A tryptophan set in a loop, with arginines close by, is the most distinctive residue of this site on bacterial uroporphyrin-III C-methyltransferase. A 94-residue minibinder faces the site with its first two helices. Every structure and binding outcome here is a computed prediction, and none has been measured.

Target sequence: MLKLDRIYAKPPQAGFRVLVDRLWPRGISKVAANLDLWAKDVAPTPALRQWFNHEPDKFTAFTQKYRAELDTNPAASDFVKTVAAQSQPVILLYGAKDEVHNHAQVLKEWLTEALNEQK

Starting binder: NEDEEPGVSPANAAFFRALAELDADEFLDMYRNEPEELKGYLRDFVRVNGLTPADVRLLKRLIARAVRARGAADAEEALRMIGEVLDRAVAELQ

The predicted pose of the binder on its target:
């Protein structure tokens, strides 16, 4: 089962805890984050993140661009295998304040589709 | 061994390696466009994680390796600023 949460949320959700941001989130220590994996290589490229710049009006186009990155990124393929191997809930953690218009939402949907295709 | 430092745990060494490998392009971009934000980010990282001088020595080496690998003309200038900020931040924790 895939779940989303902000890395700052309290209490932390139990499960296989995966940070999907490229940059380490400000204000949180390694210990407090309590991650099982930092999957930085599945996050949007720096160029795409900078282009999006958290602008909600760009989110539809961002979604298309990020999905295209994920479709061809070997790290994303490897990440699908890692997630599929977990017996506990996988918690996708992100730092963005906008809980609707963020890359983790896109990644969750993409992963769900990829996991279903493995059947 | 450049990936190891006496007094730094294997867990911290792995963490710093992941940070440095990922952040080299971002560090250069922030250095060029938002240097005060980069300084704040580095200070926050040291303080929040309670880094020791040994931790900072290793982190600086790993960042330097990753940044130099990019071949940017401003790499040494960026690394001097990054190193100074990290050194000051850890000294303030002492």
């Amino acid at each position: 089962m895939l779940k989303l949460d902000r890395i700052y949320a309290k209490p932390p959700q139990a499960g296989f805890r995966v940070l999907v941001d490229r940059l380490w989130p400000r204000g949180i220590s390694k210990v407090a984050a309590n991650l099982d994996l930092w999957a930085k290589d599945v996050a949007p490229t720096p160029a795409l993140r900078q282009w999006f710049n958290h602008e909600p009006d760009k989110f539809t186009a961002f979604t298309q661009k990020y999905r295209a990155e994920l479709d061809t990124n070997p790290a994303a393929s490897d990440f699908v295998k890692t997630v599929a191997a977990q017996s506990q809930p996988v918690i996708l953690l992100y730092g963005a304040k906008d809980e609707v218009h963020n890359h983790a939402q896109v990644l969750k949907e993409w992963l769900t589709e990829a996991l279903n295709e493995q059947k | 061994n450049e990936d190891e430092e006496p007094g730094v745990s294997p867990a911290n060494a792995a963490f710093f390696r992941a940070l440095a490998e990922l952040d080299a392009d971002e560090f250069l971009d922030m250095y060029r466009n938002e240097p005060e934000e980069l300084k704040g980010y580095l200070r926050d990282f040291v303080r929040v994680n309670g880094l020791t001088p040994a931790d900072v020595r290793l982190l600086k080496r790993l960042i330097a390796r990753a940044v130099r690998a990019r071949g940017a003309a401003d790499a040494e200038e960026a690394l001097r600023m990054i190193g100074e900020v990290l050194d000051r931040a850890v000294a303030e924790l002492q």

Each mutant carries one substitution in the binder and is compared with the parent sequence, meaning the best design up to that point.

Does D23→S reduce the binder's affinity for the target?

Prediction: No, it raises it. The helix 1 aspartate grazes target R22 and L23, whereas serine grazes only L23, and binder D25 now rests against target P46. These small shifts do not clearly explain the gain. S23 joins the parent sequence.

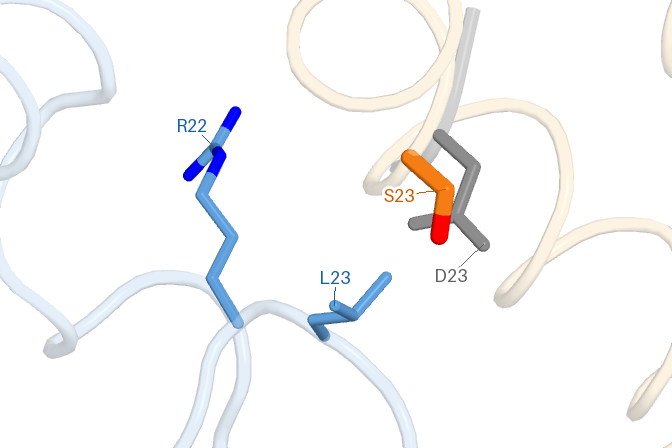
D23→S beside target R22 and L23, with the old side chain gray, the new one orange and target residues blue. Only one of the repeated predictions is pictured each time, with dashes for its possible hydrogen bonds; the text follows the consensus of the predictions, so the two can differ.

Is the A18→E mutant expected to keep, gain or lose binding?

Prediction: It is likely to lose binding. Alanine in helix 1 sits against target W38 and K40. Glutamate still meets W38 and forms a salt bridge with K40, while binder D25 leaves target P46. Placing a charge beside the aromatic ring may cost more than the bridge repays. A18 stays.

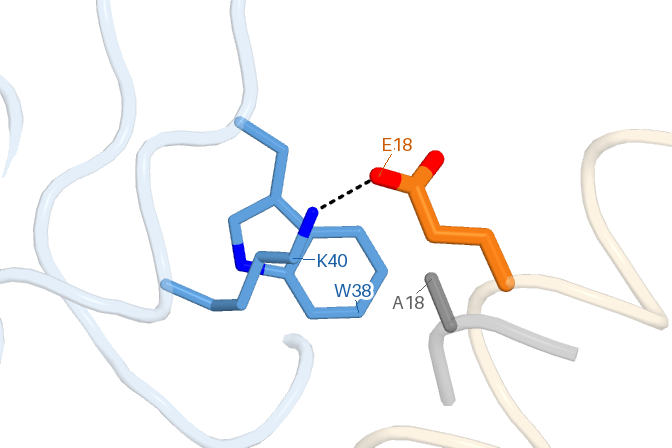
A18→E with target W38 and K40.

How would F45→N change the binder's engagement with the target?

Prediction: It weakens engagement. The helix 2 phenylalanine lies against the loop tryptophan, target W24, which asparagine hardly reaches. Nearby hydrogen bonds to target R26 and G27 disappear, although binder D44 gains a salt bridge with R26. The tryptophan seems to favor a large nonpolar neighbor, and F45 is retained.

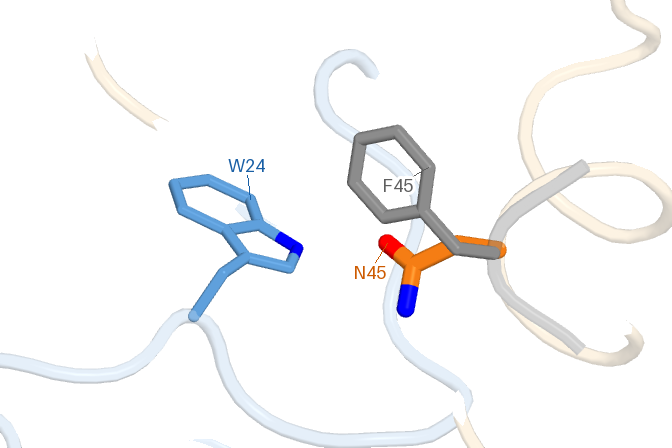
F45→N with target W24.

Is binding to the target diminished in the D44→W mutant?

Prediction: Yes, greatly. Aspartate in helix 2 lies against target R26 and hydrogen-bonds to the backbone of G27. With tryptophan, the binder cannot be placed reliably, so its new contacts are unknown. The bulky ring may not fit beside this loop. The parent sequence stands.

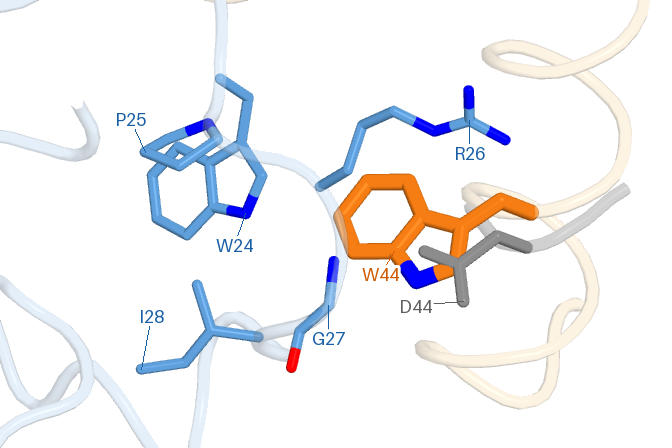
D44→W with target W24, P25, R26, G27 and I28.

Does F27→L reduce affinity for the target?

Prediction: Yes, it reduces it. This helix 1 phenylalanine only brushes target L23, and leucine makes no lasting contact. So faint a contact hardly explains the loss, though the ring might support the binder's own fold. F27 stays.

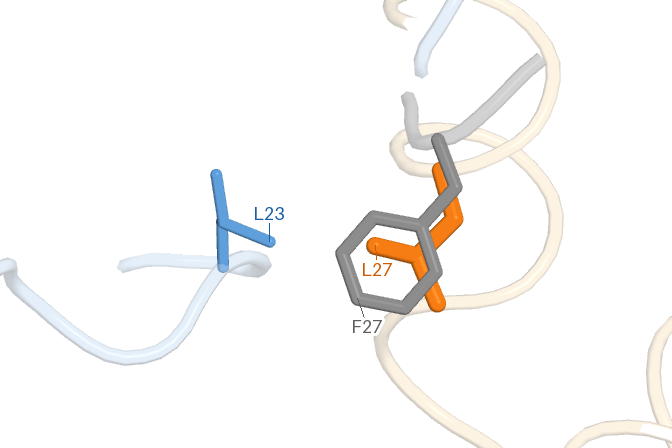
F27→L with target L23.

Should we expect the L19→F mutant to keep, gain or lose binding?

Prediction: It is likely to gain binding. Leucine in helix 1 only skims target W24 and W38, whereas phenylalanine settles against W24. The larger ring probably fills the space better, outweighing the lost contact between binder D25 and target P46. F19 is carried forward.

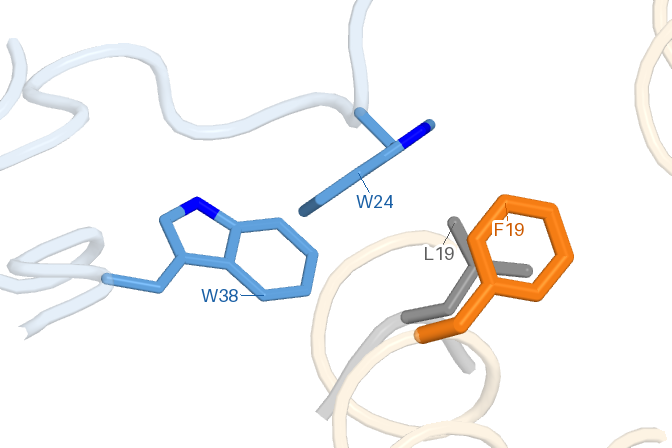
L19→F with target W24 and W38.

How would G40→D change engagement with the target?

Prediction: It leaves engagement about the same. The backbone of this helix 2 glycine hydrogen-bonds to target R26. Aspartate loses that bond and scarcely meets the arginine, while binder Y41 comes against R26, perhaps compensating. The parent sequence keeps G40.

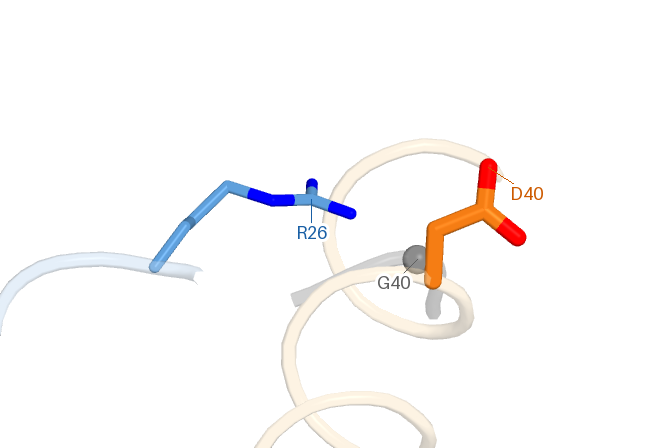
G40→D with target R26.

Is binding diminished in the E34→D mutant?

Prediction: No, it is essentially unchanged. Neither acid at this binder loop position makes a lasting contact with the target. A salt bridge between binder E37 and target R26 disappears, suggesting that it is dispensable. The substitution is not kept.

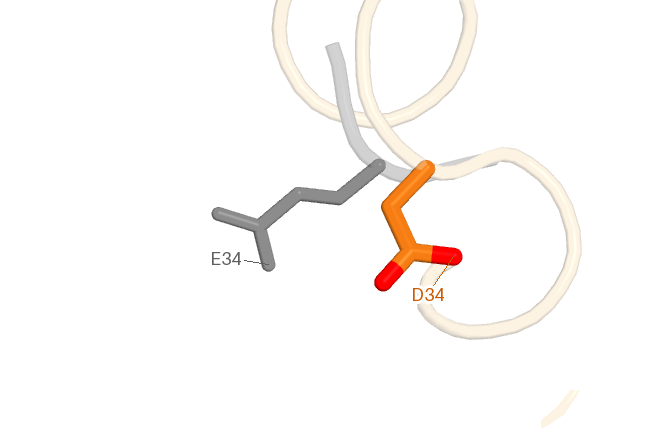
E34→D, with no target residue close enough to draw.

Does N49→L reduce the binder's affinity?

Prediction: Yes, sharply. The helix 2 asparagine touches target S29 and hydrogen-bonds to the backbone of K30. Leucine still touches S29, but its side chain cannot make that bond, a likely reason for the loss. Other contacts rearrange, and a new hydrogen bond from binder N12 to target K30 does not rescue the mutant. N49 stays.

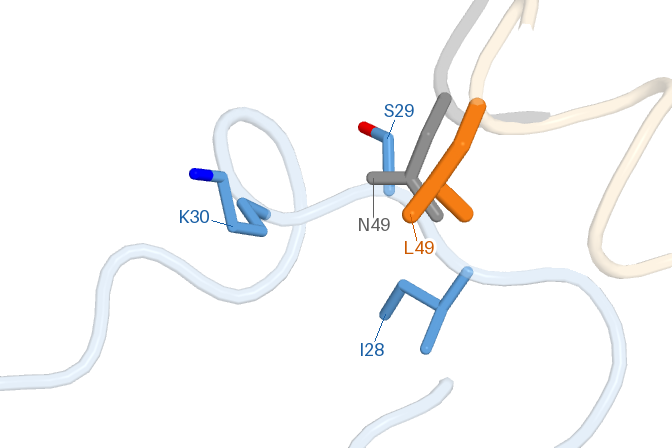
N49→L with target I28, S29 and K30.

Is the G40→E mutant expected to keep, gain or lose binding?

Prediction: It is likely to keep it. Like aspartate, glutamate gives up glycine's backbone bond and only grazes target R26, which binder Y41 again contacts. Even the longer acid forms no salt bridge, so nearby opposite charges need not pair. G40 remains.

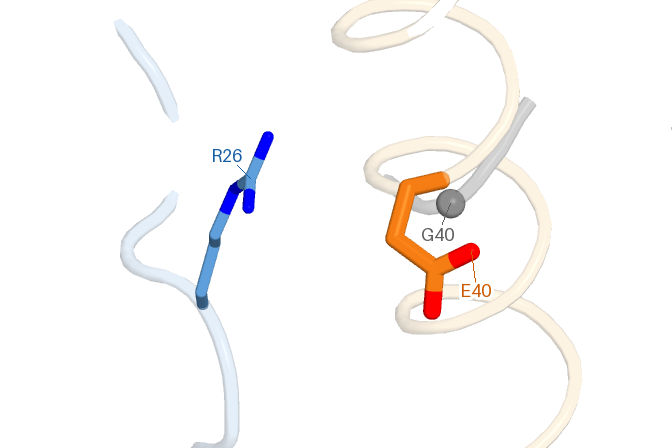
G40→E with target R26.

How would D44→Y change the binder's engagement?

Prediction: It weakens engagement greatly. Tyrosine loses aspartate's contacts with target R26 and G27 and finds no stable replacement. The bond from binder G40 to R26 also goes. Together with the tryptophan result, this suggests that large aromatic rings fit poorly here. D44 stays.

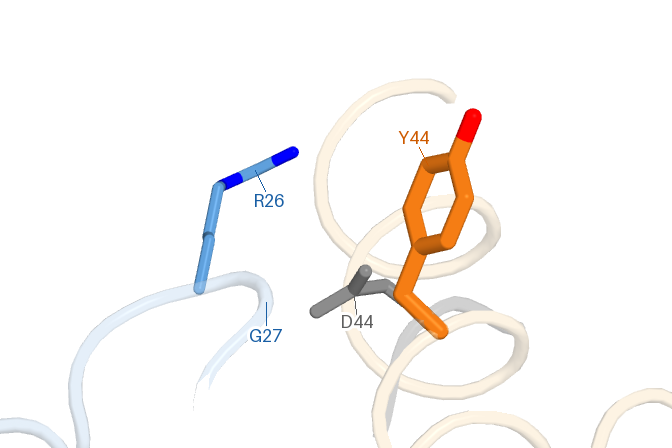
D44→Y with target R26 and G27.

Is binding diminished in the D44→Q mutant?

Prediction: No, it is about the same. Glutamine still lies against target R26 and hydrogen-bonds to it in place of the G27 backbone. Binder G40 loses its bond to R26, while binder Y41 gains contact there. Negative charge appears unnecessary at position 44. The parent sequence is unchanged.

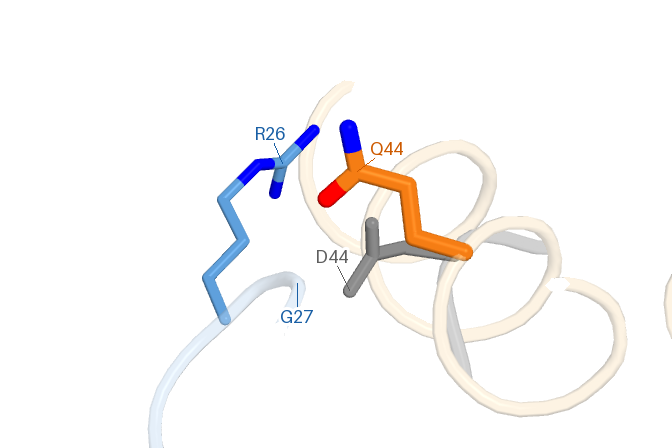
D44→Q with target R26 and G27.

Does Y41→E reduce affinity for the target?

Prediction: Yes, by a large margin. The helix 2 tyrosine hydrogen-bonds to the backbone of target W24. Glutamate instead forms a salt bridge with target R26, and binder E26 gains one with target R22. These charge pairs apparently cannot replace the ring and its well-placed hydroxyl. Y41 is retained.

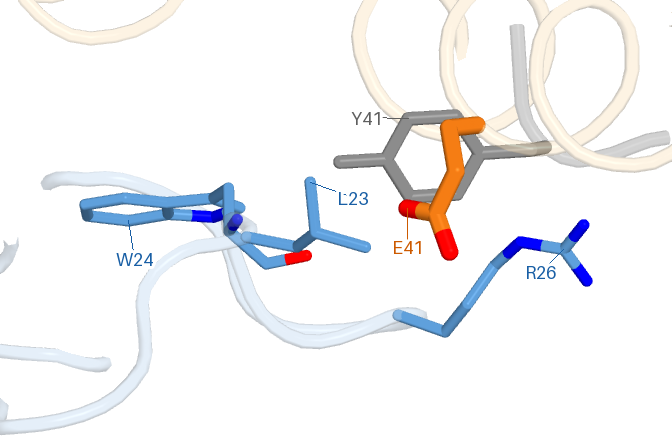
Y41→E with target L23, W24 and R26.

Should we expect the L22→S mutant to keep, gain or lose binding?

Prediction: It is likely to gain a great deal. Leucine in helix 1 rests against target W38 and K40. Serine keeps those neighbors, adds target R22 and hydrogen-bonds to its backbone. Binder D25 returns to target P46, binder E26 lies against target R49, and binder D29 forms a salt bridge with that arginine. The small polar side chain may let helix 1 seat more closely, even though binder G40 and D44 lose their hydrogen bonds to the target loop. S22 joins the parent sequence.

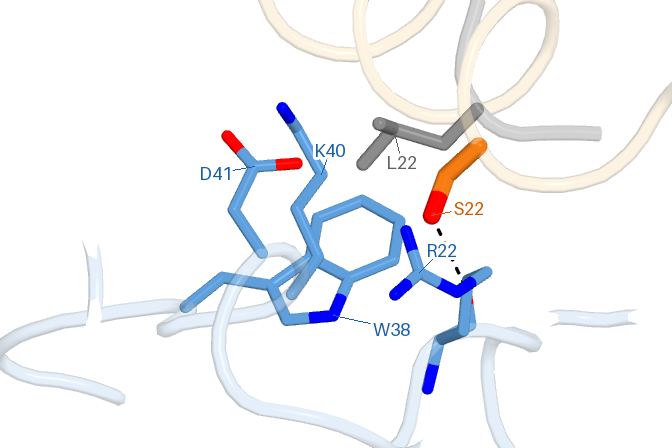
L22→S with target R22, W38, K40 and D41.

How would D44→V change engagement with the target?

Prediction: It leaves engagement roughly unchanged. In this parent sequence, aspartate lies against target R26 and forms a salt bridge with it, whereas valine only brushes R26 and G27. Those aspartate contacts seem to matter little, which points to bulk as the trouble with the aromatic mutants. D44 remains.

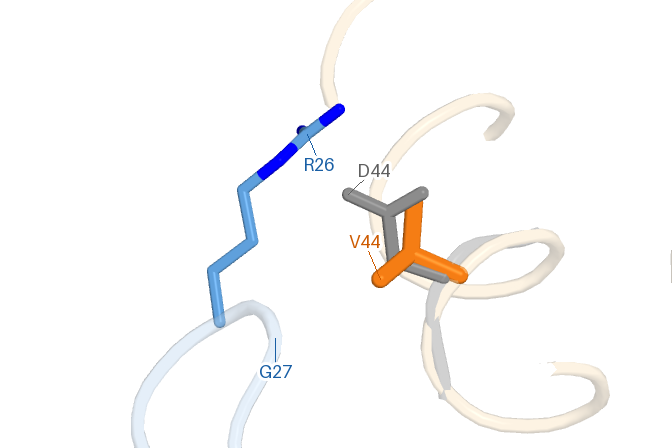
D44→V with target R26 and G27.

Is binding diminished in the E26→D mutant?

Prediction: No, it is much the same. Both acids at this helix 1 position touch target L23 and form a salt bridge with target R49. The shorter aspartate no longer lies along R49, apparently at little cost. E26 stays.

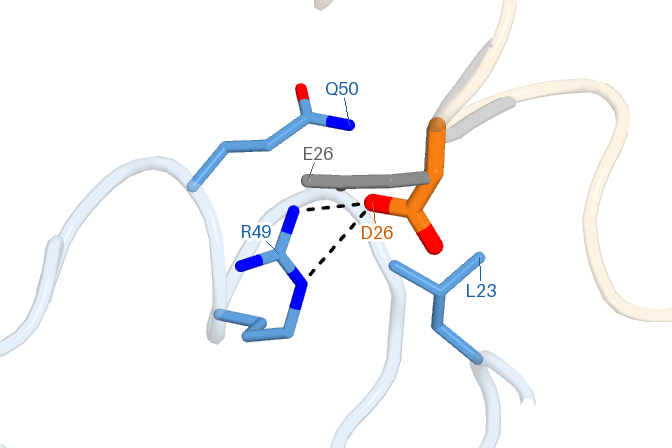
E26→D with target L23, R49 and Q50.

The best design of the series combines D23→S, L19→F and L22→S, and it is predicted to bind far better than the starting binder.

Final binder: NEDEEPGVSPANAAFFRAFAESSADEFLDMYRNEPEELKGYLRDFVRVNGLTPADVRLLKRLIARAVRARGAADAEEALRMIGEVLDRAVAELQ

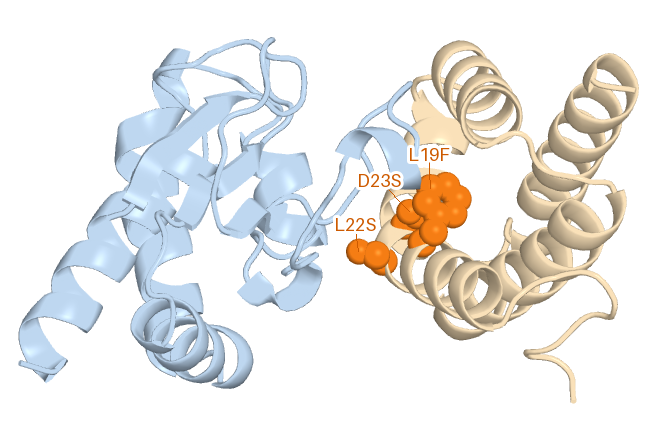
The final complex, with the target pale blue, the binder pale orange and the side chains of D23→S, L19→F and L22→S as orange spheres.

The predictions favor a binder that covers the target's tryptophans with nonpolar side chains and hydrogen-bonds to the loop backbone. Binder F15, F19 and F45 gather around target W24, while binder F15, A18 and F19 meet target W38. Binder S22, Y41 and N49 bond to the backbone of target R22, W24 and K30, respectively, and each is strongly preferred to the alternative tried. Serine at binder position 23 and phenylalanine at 27 are also favored, for less evident reasons.

Acidic binder residues pair with target R26 and R49, but there is latitude here: position 26 accepts either acid, 40 accepts glycine or an acid, and 44 accepts aspartate, glutamine or valine. The predictions disfavor large aromatics at 44, leucine at 22, 27 or 49, asparagine at 45, and glutamate at 18 or 41, even where it adds a salt bridge.